# Mutating an antibody Fv against the COP-associated protein of Helicobacter pylori

The starting design is an antibody Fv whose heavy and light chains sit against an exposed strand of the target, the COP-associated protein of Helicobacter pylori. Every structure and every effect on binding described here is computed, not measured.

Target sequence: MKATFQVPSITCNHCVDKIEKFVGEIEGVSFIDVSVEKKSVVVEFDAPATQDLIKEALLDAGQEVV

Starting design: VH: QVQLQQSGPRLVRPSQTLSLTCAISGDSITSRLVAWSWIRQSPSRGLEWLGRTYYTTRWRNDYAVSVKSRITVNPDTSRNQFTLQLNSVTPEDTALYYCARISLISRDYYGDYWGQGTLVTVSS VL: QSALTQPASVSGSPGQSITISCTGTSSDVIDEYGVTWYQQHPDKAPKVLLYYDSYRASGVSSRFSGSKSGNTASLTISGLQAEDQADYHCSSRASGNTYVFGGGTKLTVL

The predicted pose of the binder on its target:
Amino acid sequence: MKATFQVPSITCNHCVDKIEKFVGEIEGVSFIDVSVEKKSVVVEFDAPATQDLIKEALLDAGQEVV
Amino acid sequence: QVQLQQSGPRLVRPSQTLSLTCAISGDSITSRLVAWSWIRQSPSRGLEWLGRTYYTTRWRNDYAVSVKSRITVNPDTSRNQFTLQLNSVTPEDTALYYCARISLISRDYYGDYWGQGTLVTVSS
Amino acid sequence: QSALTQPASVSGSPGQSITISCTGTSSDVIDEYGVTWYQQHPDKAPKVLLYYDSYRASGVSSRFSGSKSGNTASLTISGLQAEDQADYHCSSRASGNTYVFGGGTKLTVL
Repeated sequence: MKATFQVPSITCNHCVDKIEKFVGEIEGVSFIDVSVEKKSVVVEFDAPATQDLIKEALLDAGQEVV
Repeated sequence: QVQLQQSGPRLVRPSQTLSLTCAISGDSITSRLVAWSWIRQSPSRGLEWLGRTYYTTRWRNDYAVSVKSRITVNPDTSRNQFTLQLNSVTPEDTALYYCARISLISRDYYGDYWGQGTLVTVSS
Repeated sequence: QSALTQPASVSGSPGQSITISCTGTSSDVIDEYGVTWYQQHPDKAPKVLLYYDSYRASGVSSRFSGSKSGNTASLTISGLQAEDQADYHCSSRASGNTYVFGGGTKLTVL
């Protein structure tokens, strides 16, 4: 499964590292791309990971998700 | 520090199976968001990614289309190693074979490691 | 044939700048998630120079820079030195969770 999140609050490499850490801890995540330029996070995943769990991890990393 | 140590025969006869092993030290084969990969290099084709195995909640494999019908990459968690099996080899499979750990996070290079390489000749 | 096209060879004199291109072919497109560039000296495994189009790996000189425009990624080496003589490879993520390499470029320094 693949999901793209719009995350307009991404501004710096510190933000990227935190996002990668929080999303990377979700069981079932298999690919992460964080783009500061596009303000986006692309995640590939299987169960038990879900779009909702990934969104929660982005929020917990201090990000706004549209 | 992560190290990858390759082993396996250097000469394989046509129609046989090429088998190589990559032993991992300094990391676990079940580490998250990395893939345990096989890549080969020959003068005629350059670098060619063959396939990978990686762990999420289960073992997963991805293979290059060109070899998908003949390749298997198997993890061995008890020995912390992974293997390449390439069936029905021909002289076109003669190459320098590498194992590698490659990140599944696109912005994160840190942690990419390559084995020493094994030159495998397919010849009668 | 490689899914990514590189010139087979380039050459330059010490102190010059050179650029190596990497272009997607047919149904392949340079990965939207970033291109990786490798340097390979004889009898050694490839070593990452640049990742995510333009980020330098640890310990890599600022003489190495990268860019991407449309379907083409570029590696630029400024202030060429004898030690830069090597093979250079690009790679990109491709469909079906696969990866592809360019055909490689041999750089000769006078």

Residues are numbered sequentially along each chain, not by an antibody scheme. CDR-H3 lies at the centre, where heavy L104 and S106 form backbone hydrogen bonds with target I32, and heavy R107 reaches target N13, V16 and V34. To one side, heavy R32, L33, T56 and T57 cover the target's stretch from G24 to S30, and heavy R60 forms a salt bridge with target D46. Light Y33 and R93 rest against target F31, light R93 also pairs with target E44, and light Y52 hydrogen-bonds to target D33.

Each variant is made from the working design, the best so far, and compared with it.

## 1. Heavy T57->S and I105->R

Heavy T57->S with I105->R is predicted to be tolerated, with no clear change, so the working design stays. The serine keeps the contact with target E27 and bonds to the backbone of target A47. The arginine trades packing against target I32 for a salt bridge with target E20. Heavy R107 gains a salt bridge to target E37 but loses contacts with N13 and V34, so gains and losses may cancel.

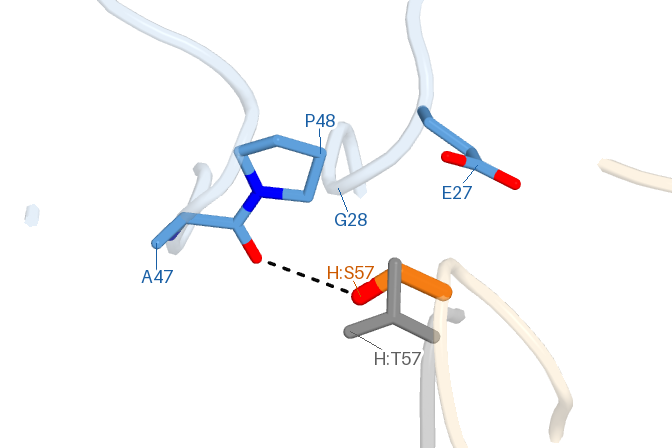
Heavy T57->S, with the old side chain gray, the new one orange, and target E27, G28, A47 and P48 blue. Only one of the repeated predictions is pictured each time, with dashes for its possible hydrogen bonds; some don't hold up in repeat predictions, and the text doesn't count them.

## 2. Heavy S106->L and light Y33->D

With heavy S106->L and light Y33->D, the Fv is far less likely to bind, by the model, and cannot be placed reliably. Both original residues lie against target F31 and D33. Leucine lacks the hydroxyl that bonds to target D33, and aspartate would bring a like charge near it, so either could be responsible.

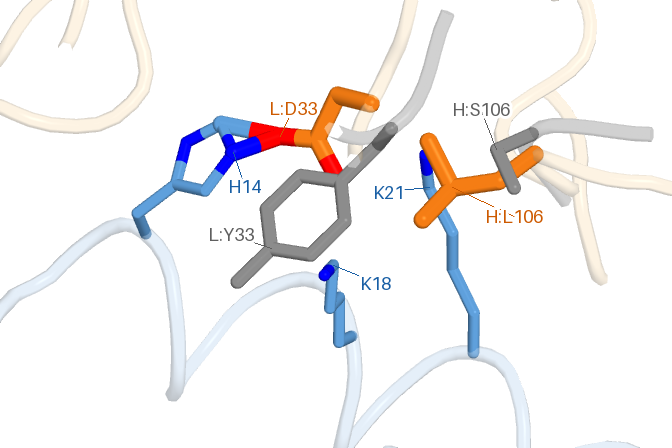
Heavy S106->L and light Y33->D, with the old binder overlaid on the new pose, near target H14, K18 and K21.

## 3. Heavy R58->Y and light N97->R

Heavy R58->Y and light N97->R are together predicted to be advantageous, and both enter the working design. The old residues only graze target D46 and E44. Now the tyrosine packs against D46 and hydrogen-bonds to it, while the arginine forms a salt bridge with E44. Each target carboxylate gains a partner, though the two contributions cannot be separated.

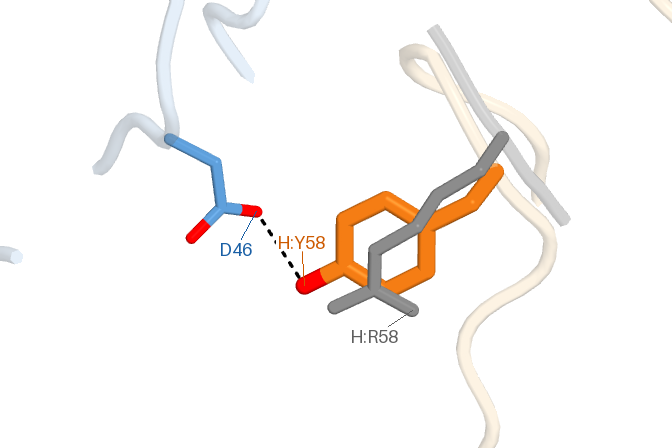
Heavy R58->Y beside target D46.

## 4. Heavy T56->M

Heavy T56->M is predicted to be severely damaging. Threonine rests on target S30, and methionine extends the contact to V29, but heavy L33 loses its packing against both. The longer side chain probably displaces a neighbour, so a contact gained need not be a net gain.

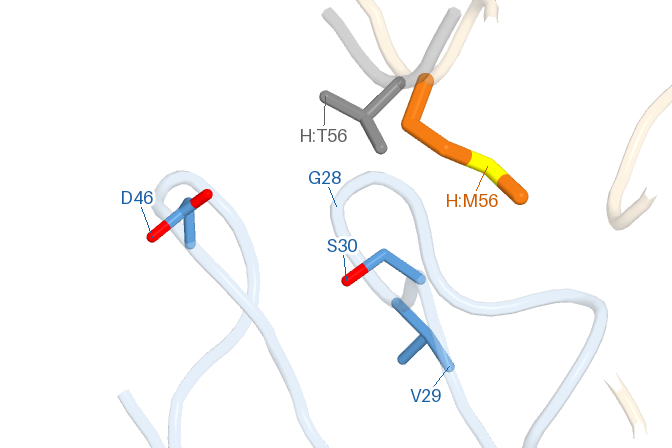
Heavy T56->M with target G28, V29, S30 and D46.

## 5. Heavy R32->M, Y54->N and R60->S

Combining heavy R32->M, Y54->N and R60->S makes binding much less likely, by the model. Methionine cannot replace the hydrogen bonds from heavy R32 to the backbone of target G24 and I26, while heavy position 54 stays marginal. Target D46 loses both its salt bridge with heavy R60 and its contacts with heavy Y58. These polar losses plausibly add up.

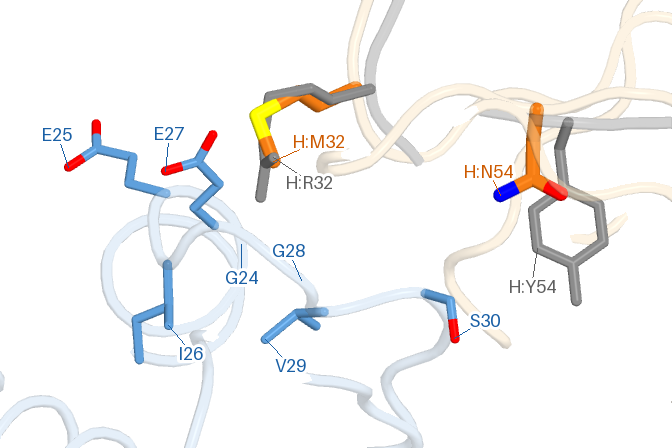
Heavy R32->M and Y54->N along target residues G24 to S30.

## 6. Light Y52->T

The single mutation light Y52->T is predicted to be highly damaging. Tyrosine lies against target D33 and hydrogen-bonds to it and to the backbone of target V34. Threonine also has a hydroxyl but makes no lasting contact, presumably because it is too short.

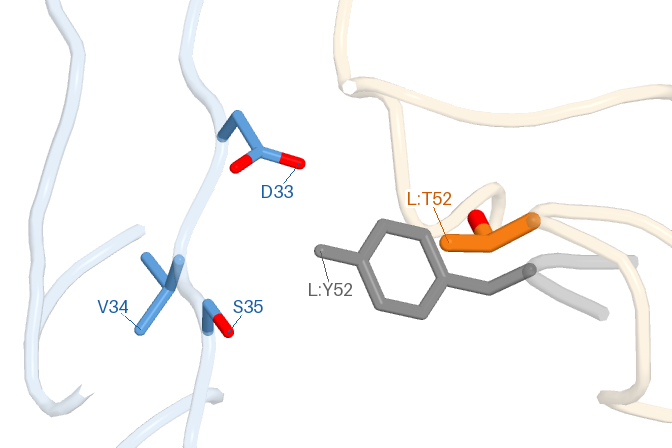
Light Y52->T beside target D33, V34 and S35.

## 7. Heavy R107->Y and light R93->M

The variant carrying heavy R107->Y and light R93->M is far less likely to bind, by the model. The tyrosine broadens packing from target V16 to V34 and V36. The methionine still touches target F31 but cannot pair with E44. Extra packing apparently fails to compensate for removing two positive charges near an acidic surface.

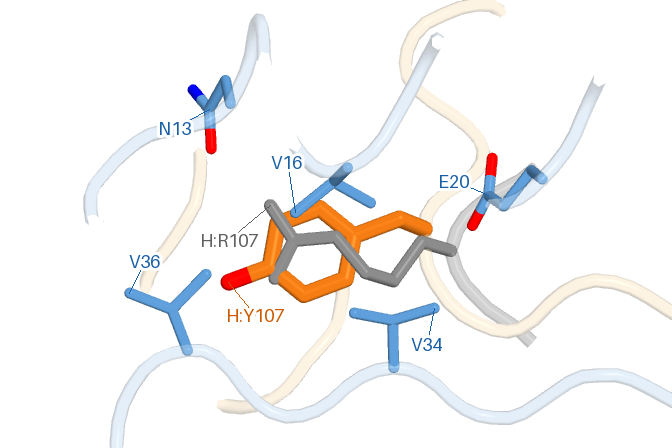
Heavy R107->Y among target N13, V16, E20, V34 and V36.

## 8. Heavy T30->S, heavy Y110->E and light R97->N

Heavy T30->S, heavy Y110->E and light R97->N are predicted to be damaging as a set. Neither heavy position holds a stable target contact before or after. The light-chain reversion removes the salt bridge with target E44, which is the most visible explanation, although indirect effects of the other two remain possible.

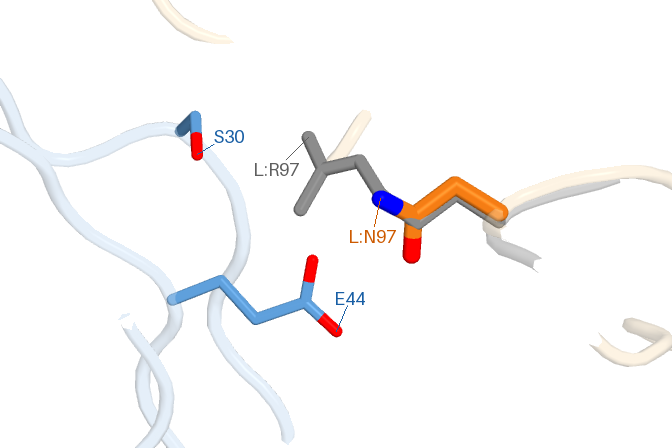
Light R97->N with target S30 and E44.

## 9. Light Y33->K

Light Y33->K leaves the Fv much less likely to bind, by the model. The tyrosine covers target F31 and D33 and hydrogen-bonds to target K2, whereas lysine finds no steady partner. A positive charge seems a poor substitute for the ring, even with an acid nearby.

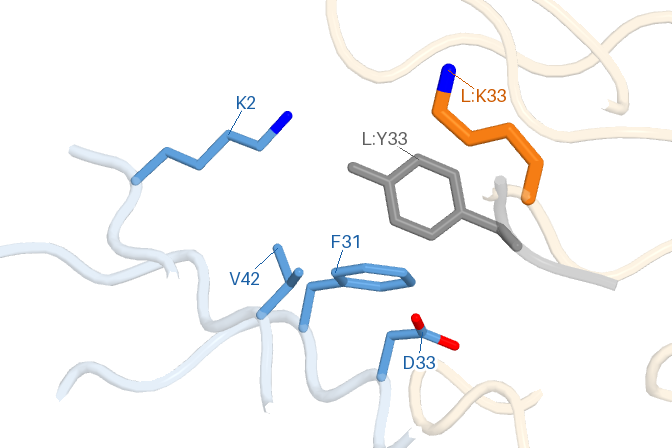
Light Y33->K with target K2, F31, D33 and V42.

## 10. Heavy T57->S, heavy I105->R and light G34->P

With heavy T57->S, heavy I105->R and light G34->P, the Fv is more likely to bind, by the model, and all three are carried forward. The serine keeps its contacts with target E27 and A47 and adds P48. The arginine again pairs with target E20, and heavy Y109 now meets target F31.

Neither glycine nor proline steadily touches the target. Since the heavy pair makes no clear difference in variant 1, proline may help by stiffening CDR-L1, but the working design has also changed since then, so its role is not isolated.

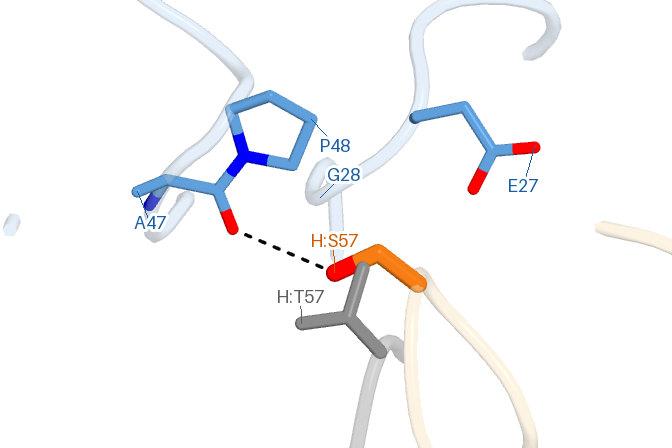
Heavy T57->S beside target E27, G28, A47 and P48.

## 11. Heavy T56->A and Y110->N

Heavy T56->A with Y110->N is predicted to be severely damaging, and no dependable arrangement of the complex emerges. The threonine normally sits against target G28 and S30, while the tyrosine has no stable target contact. Lost packing or an altered CDR-H3 shape could each be the cause.

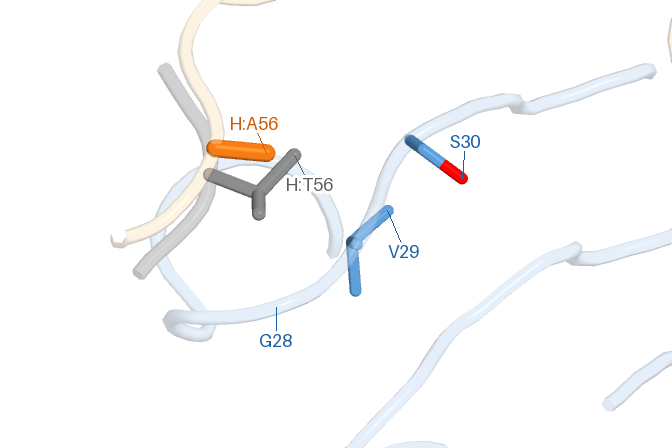
Heavy T56->A with target G28, V29 and S30.

## 12. Heavy S57->K

After heavy S57->K, binding is far less likely, by the model. Lysine retains packing against target E27 and P48 and adds a salt bridge with E27, but gives up the hydrogen bond to the backbone of target A47. A small hydroxyl side chain may fit between these loops better than a long, charged one.

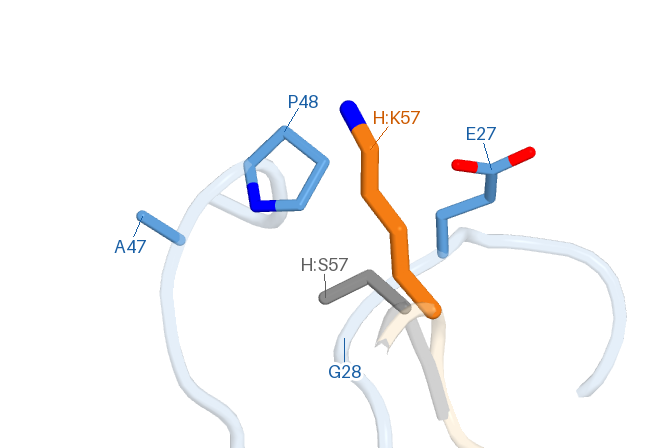
Heavy S57->K among target E27, G28, A47 and P48.

## 13. Heavy R107->M and light R97->F

Heavy R107->M and light R97->F are jointly predicted to be very damaging. Methionine loses the hydrogen bond to target N13 and the packing against V16. Light R97 by now only brushes target E44 and D46, and phenylalanine holds no contact. The larger visible loss is on the heavy chain, but both mutations remove a positive charge.

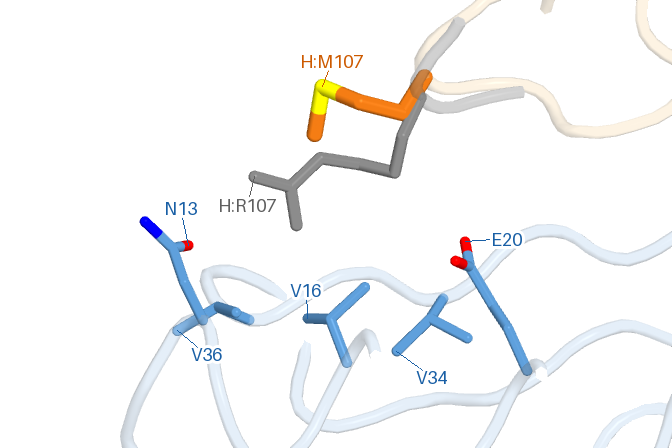
Heavy R107->M with target N13, V16, E20, V34 and V36.

## 14. Heavy R60->K

Heavy R60->K is predicted to be advantageous and joins the working design. Arginine and lysine both form a salt bridge with target D46, so the charge pairing is preserved. The contacts do not explain the preference for lysine.

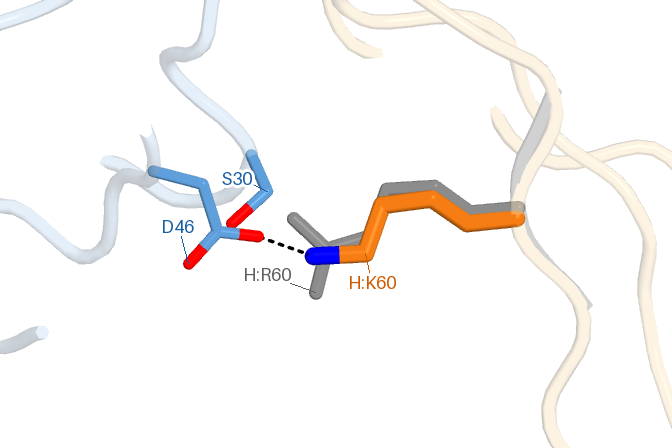
Heavy R60->K beside target S30 and D46.

## 15. Heavy R107->H, light Y52->W and light R93->V

Heavy R107->H, light Y52->W and light R93->V give a variant much less likely to bind, by the model, with no trustworthy placement. It lacks the arginines that engage target N13, V16, F31 and E44, and has a larger ring where light Y52 only skims the target. Any of these changes might contribute.

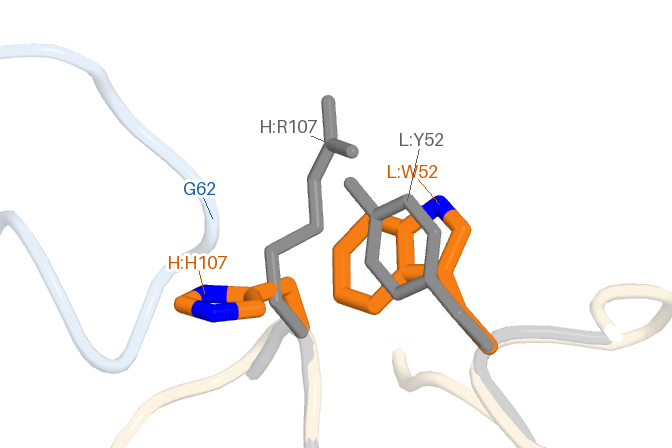
Heavy R107->H and light Y52->W, with the old binder overlaid on the new pose, near target G62.

## 16. Heavy Y58->N and light R93->I

The pair heavy Y58->N and light R93->I is predicted to be damaging. Asparagine loses the tyrosine's hydrogen bond to target D46. Isoleucine keeps the packing against target F31 without the salt bridge to E44. As in variant 7, a hydrophobic residue appears to do only part of the job of light R93.

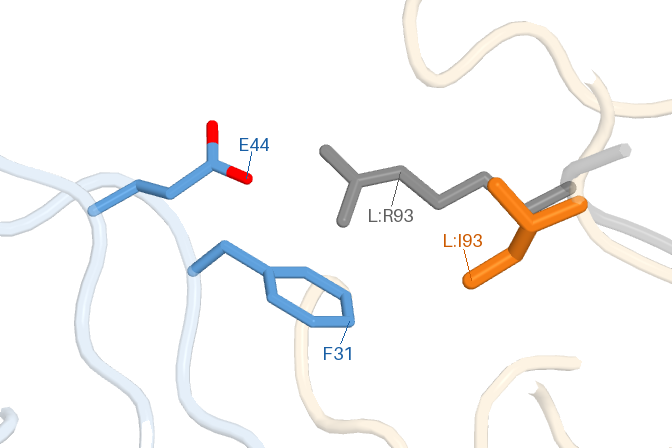
Light R93->I with target F31 and E44.

## 17. Heavy S57->T and L104->R

Heavy S57->T with L104->R makes the Fv far less likely to bind, by the model. Threonine keeps target E27 and adds P48. Arginine preserves the backbone bond with target I32 and adds bonds to the backbone of V29 and S30, but loses leucine's packing against target F31. Threonine serves in earlier working designs, so a charge in this central hydrophobic position is the likelier cause.

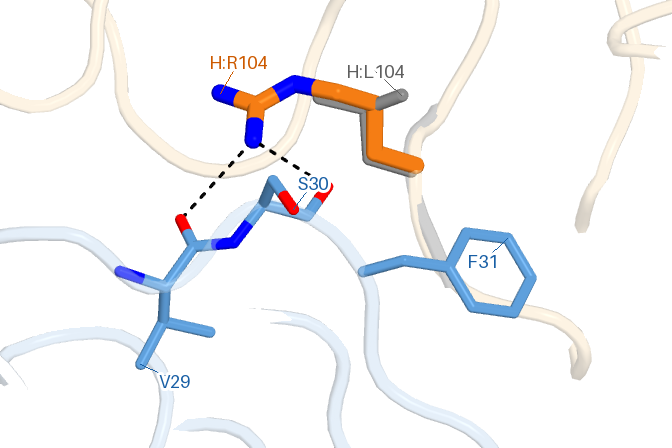
Heavy L104->R against target V29, S30 and F31.

## 18. Heavy T56->A and light R93->L

Together, heavy T56->A and light R93->L are predicted to be strongly damaging. Alanine retains target S30 but no longer reaches G28 or V29. Leucine loses the salt bridge with target E44 and scarcely meets F31. Two separate patches lose contacts, and their shares in the outcome are unknown.

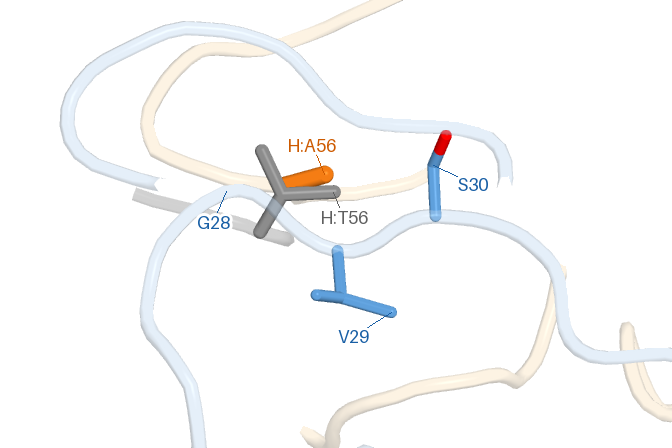
Heavy T56->A beside target G28, V29 and S30.

## 19. Heavy R32->H

With heavy R32->H, the Fv is less likely to bind, by the model. Arginine here only skirts target G24 to E27, whereas histidine bonds to the backbone of G24 and packs against G24 and E25. These local gains do not explain the result. The cost may lie elsewhere, since heavy T56, S57 and L104 each lose a packing contact.

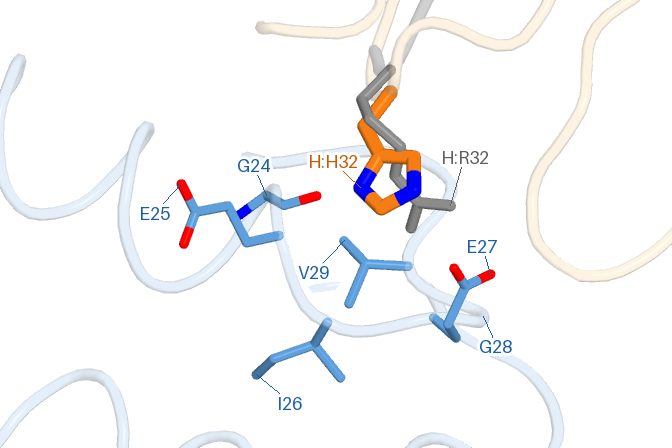
Heavy R32->H along target residues G24 to V29.

## The final design and what the target wants

The best design is variant 14, which carries heavy T57->S, R58->Y, R60->K and I105->R with light G34->P and N97->R. It is far more likely to bind than the starting design, by the model, and its interface is predicted with confidence.

Final design: VH: QVQLQQSGPRLVRPSQTLSLTCAISGDSITSRLVAWSWIRQSPSRGLEWLGRTYYTSYWKNDYAVSVKSRITVNPDTSRNQFTLQLNSVTPEDTALYYCARISLRSRDYYGDYWGQGTLVTVSS VL: QSALTQPASVSGSPGQSITISCTGTSSDVIDEYPVTWYQQHPDKAPKVLLYYDSYRASGVSSRFSGSKSGNTASLTISGLQAEDQADYHCSSRASGRTYVFGGGTKLTVL

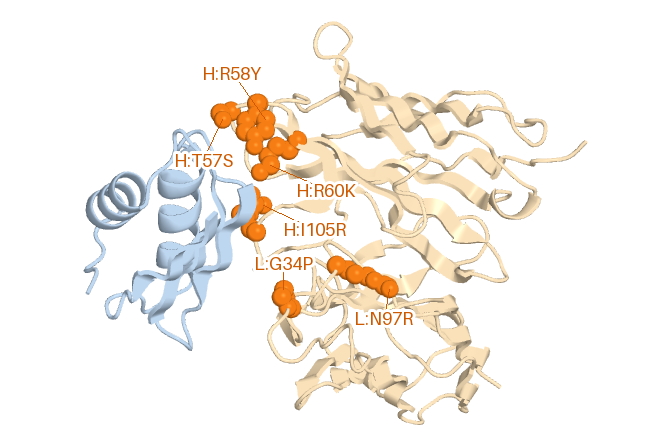
The final complex, with the target pale blue, the binder pale orange, and side chains that differ from the start as orange spheres.

The predictions favor a binder that pairs its backbone with target I32 and covers target F31. This centre is served by a hydrophobic leucine at heavy 104, a small serine at heavy 106 that bonds to target D33, and the ring of heavy Y109.

Around it, they favor positive charges and hydrogen-bond donors facing the target's acids: heavy K60 and Y58 at D46, heavy R105 at E20, and light R93 at E44. Every variant replacing light R93 or heavy R107, which reaches target N13 and V16, fares worse, though always alongside other mutations. Against the target's stretch from E27 to S30, compact side chains are preferred, with threonine at heavy 56 and serine or threonine at heavy 57.

The predictions argue against long side chains at those two positions, against exchanging interface arginines for hydrophobic residues, and probably against a charge at heavy 104. They also favor keeping light Y33, light Y52 and heavy R32. None is among the final design's firm contacts, yet the single mutation tried at each is predicted to be damaging.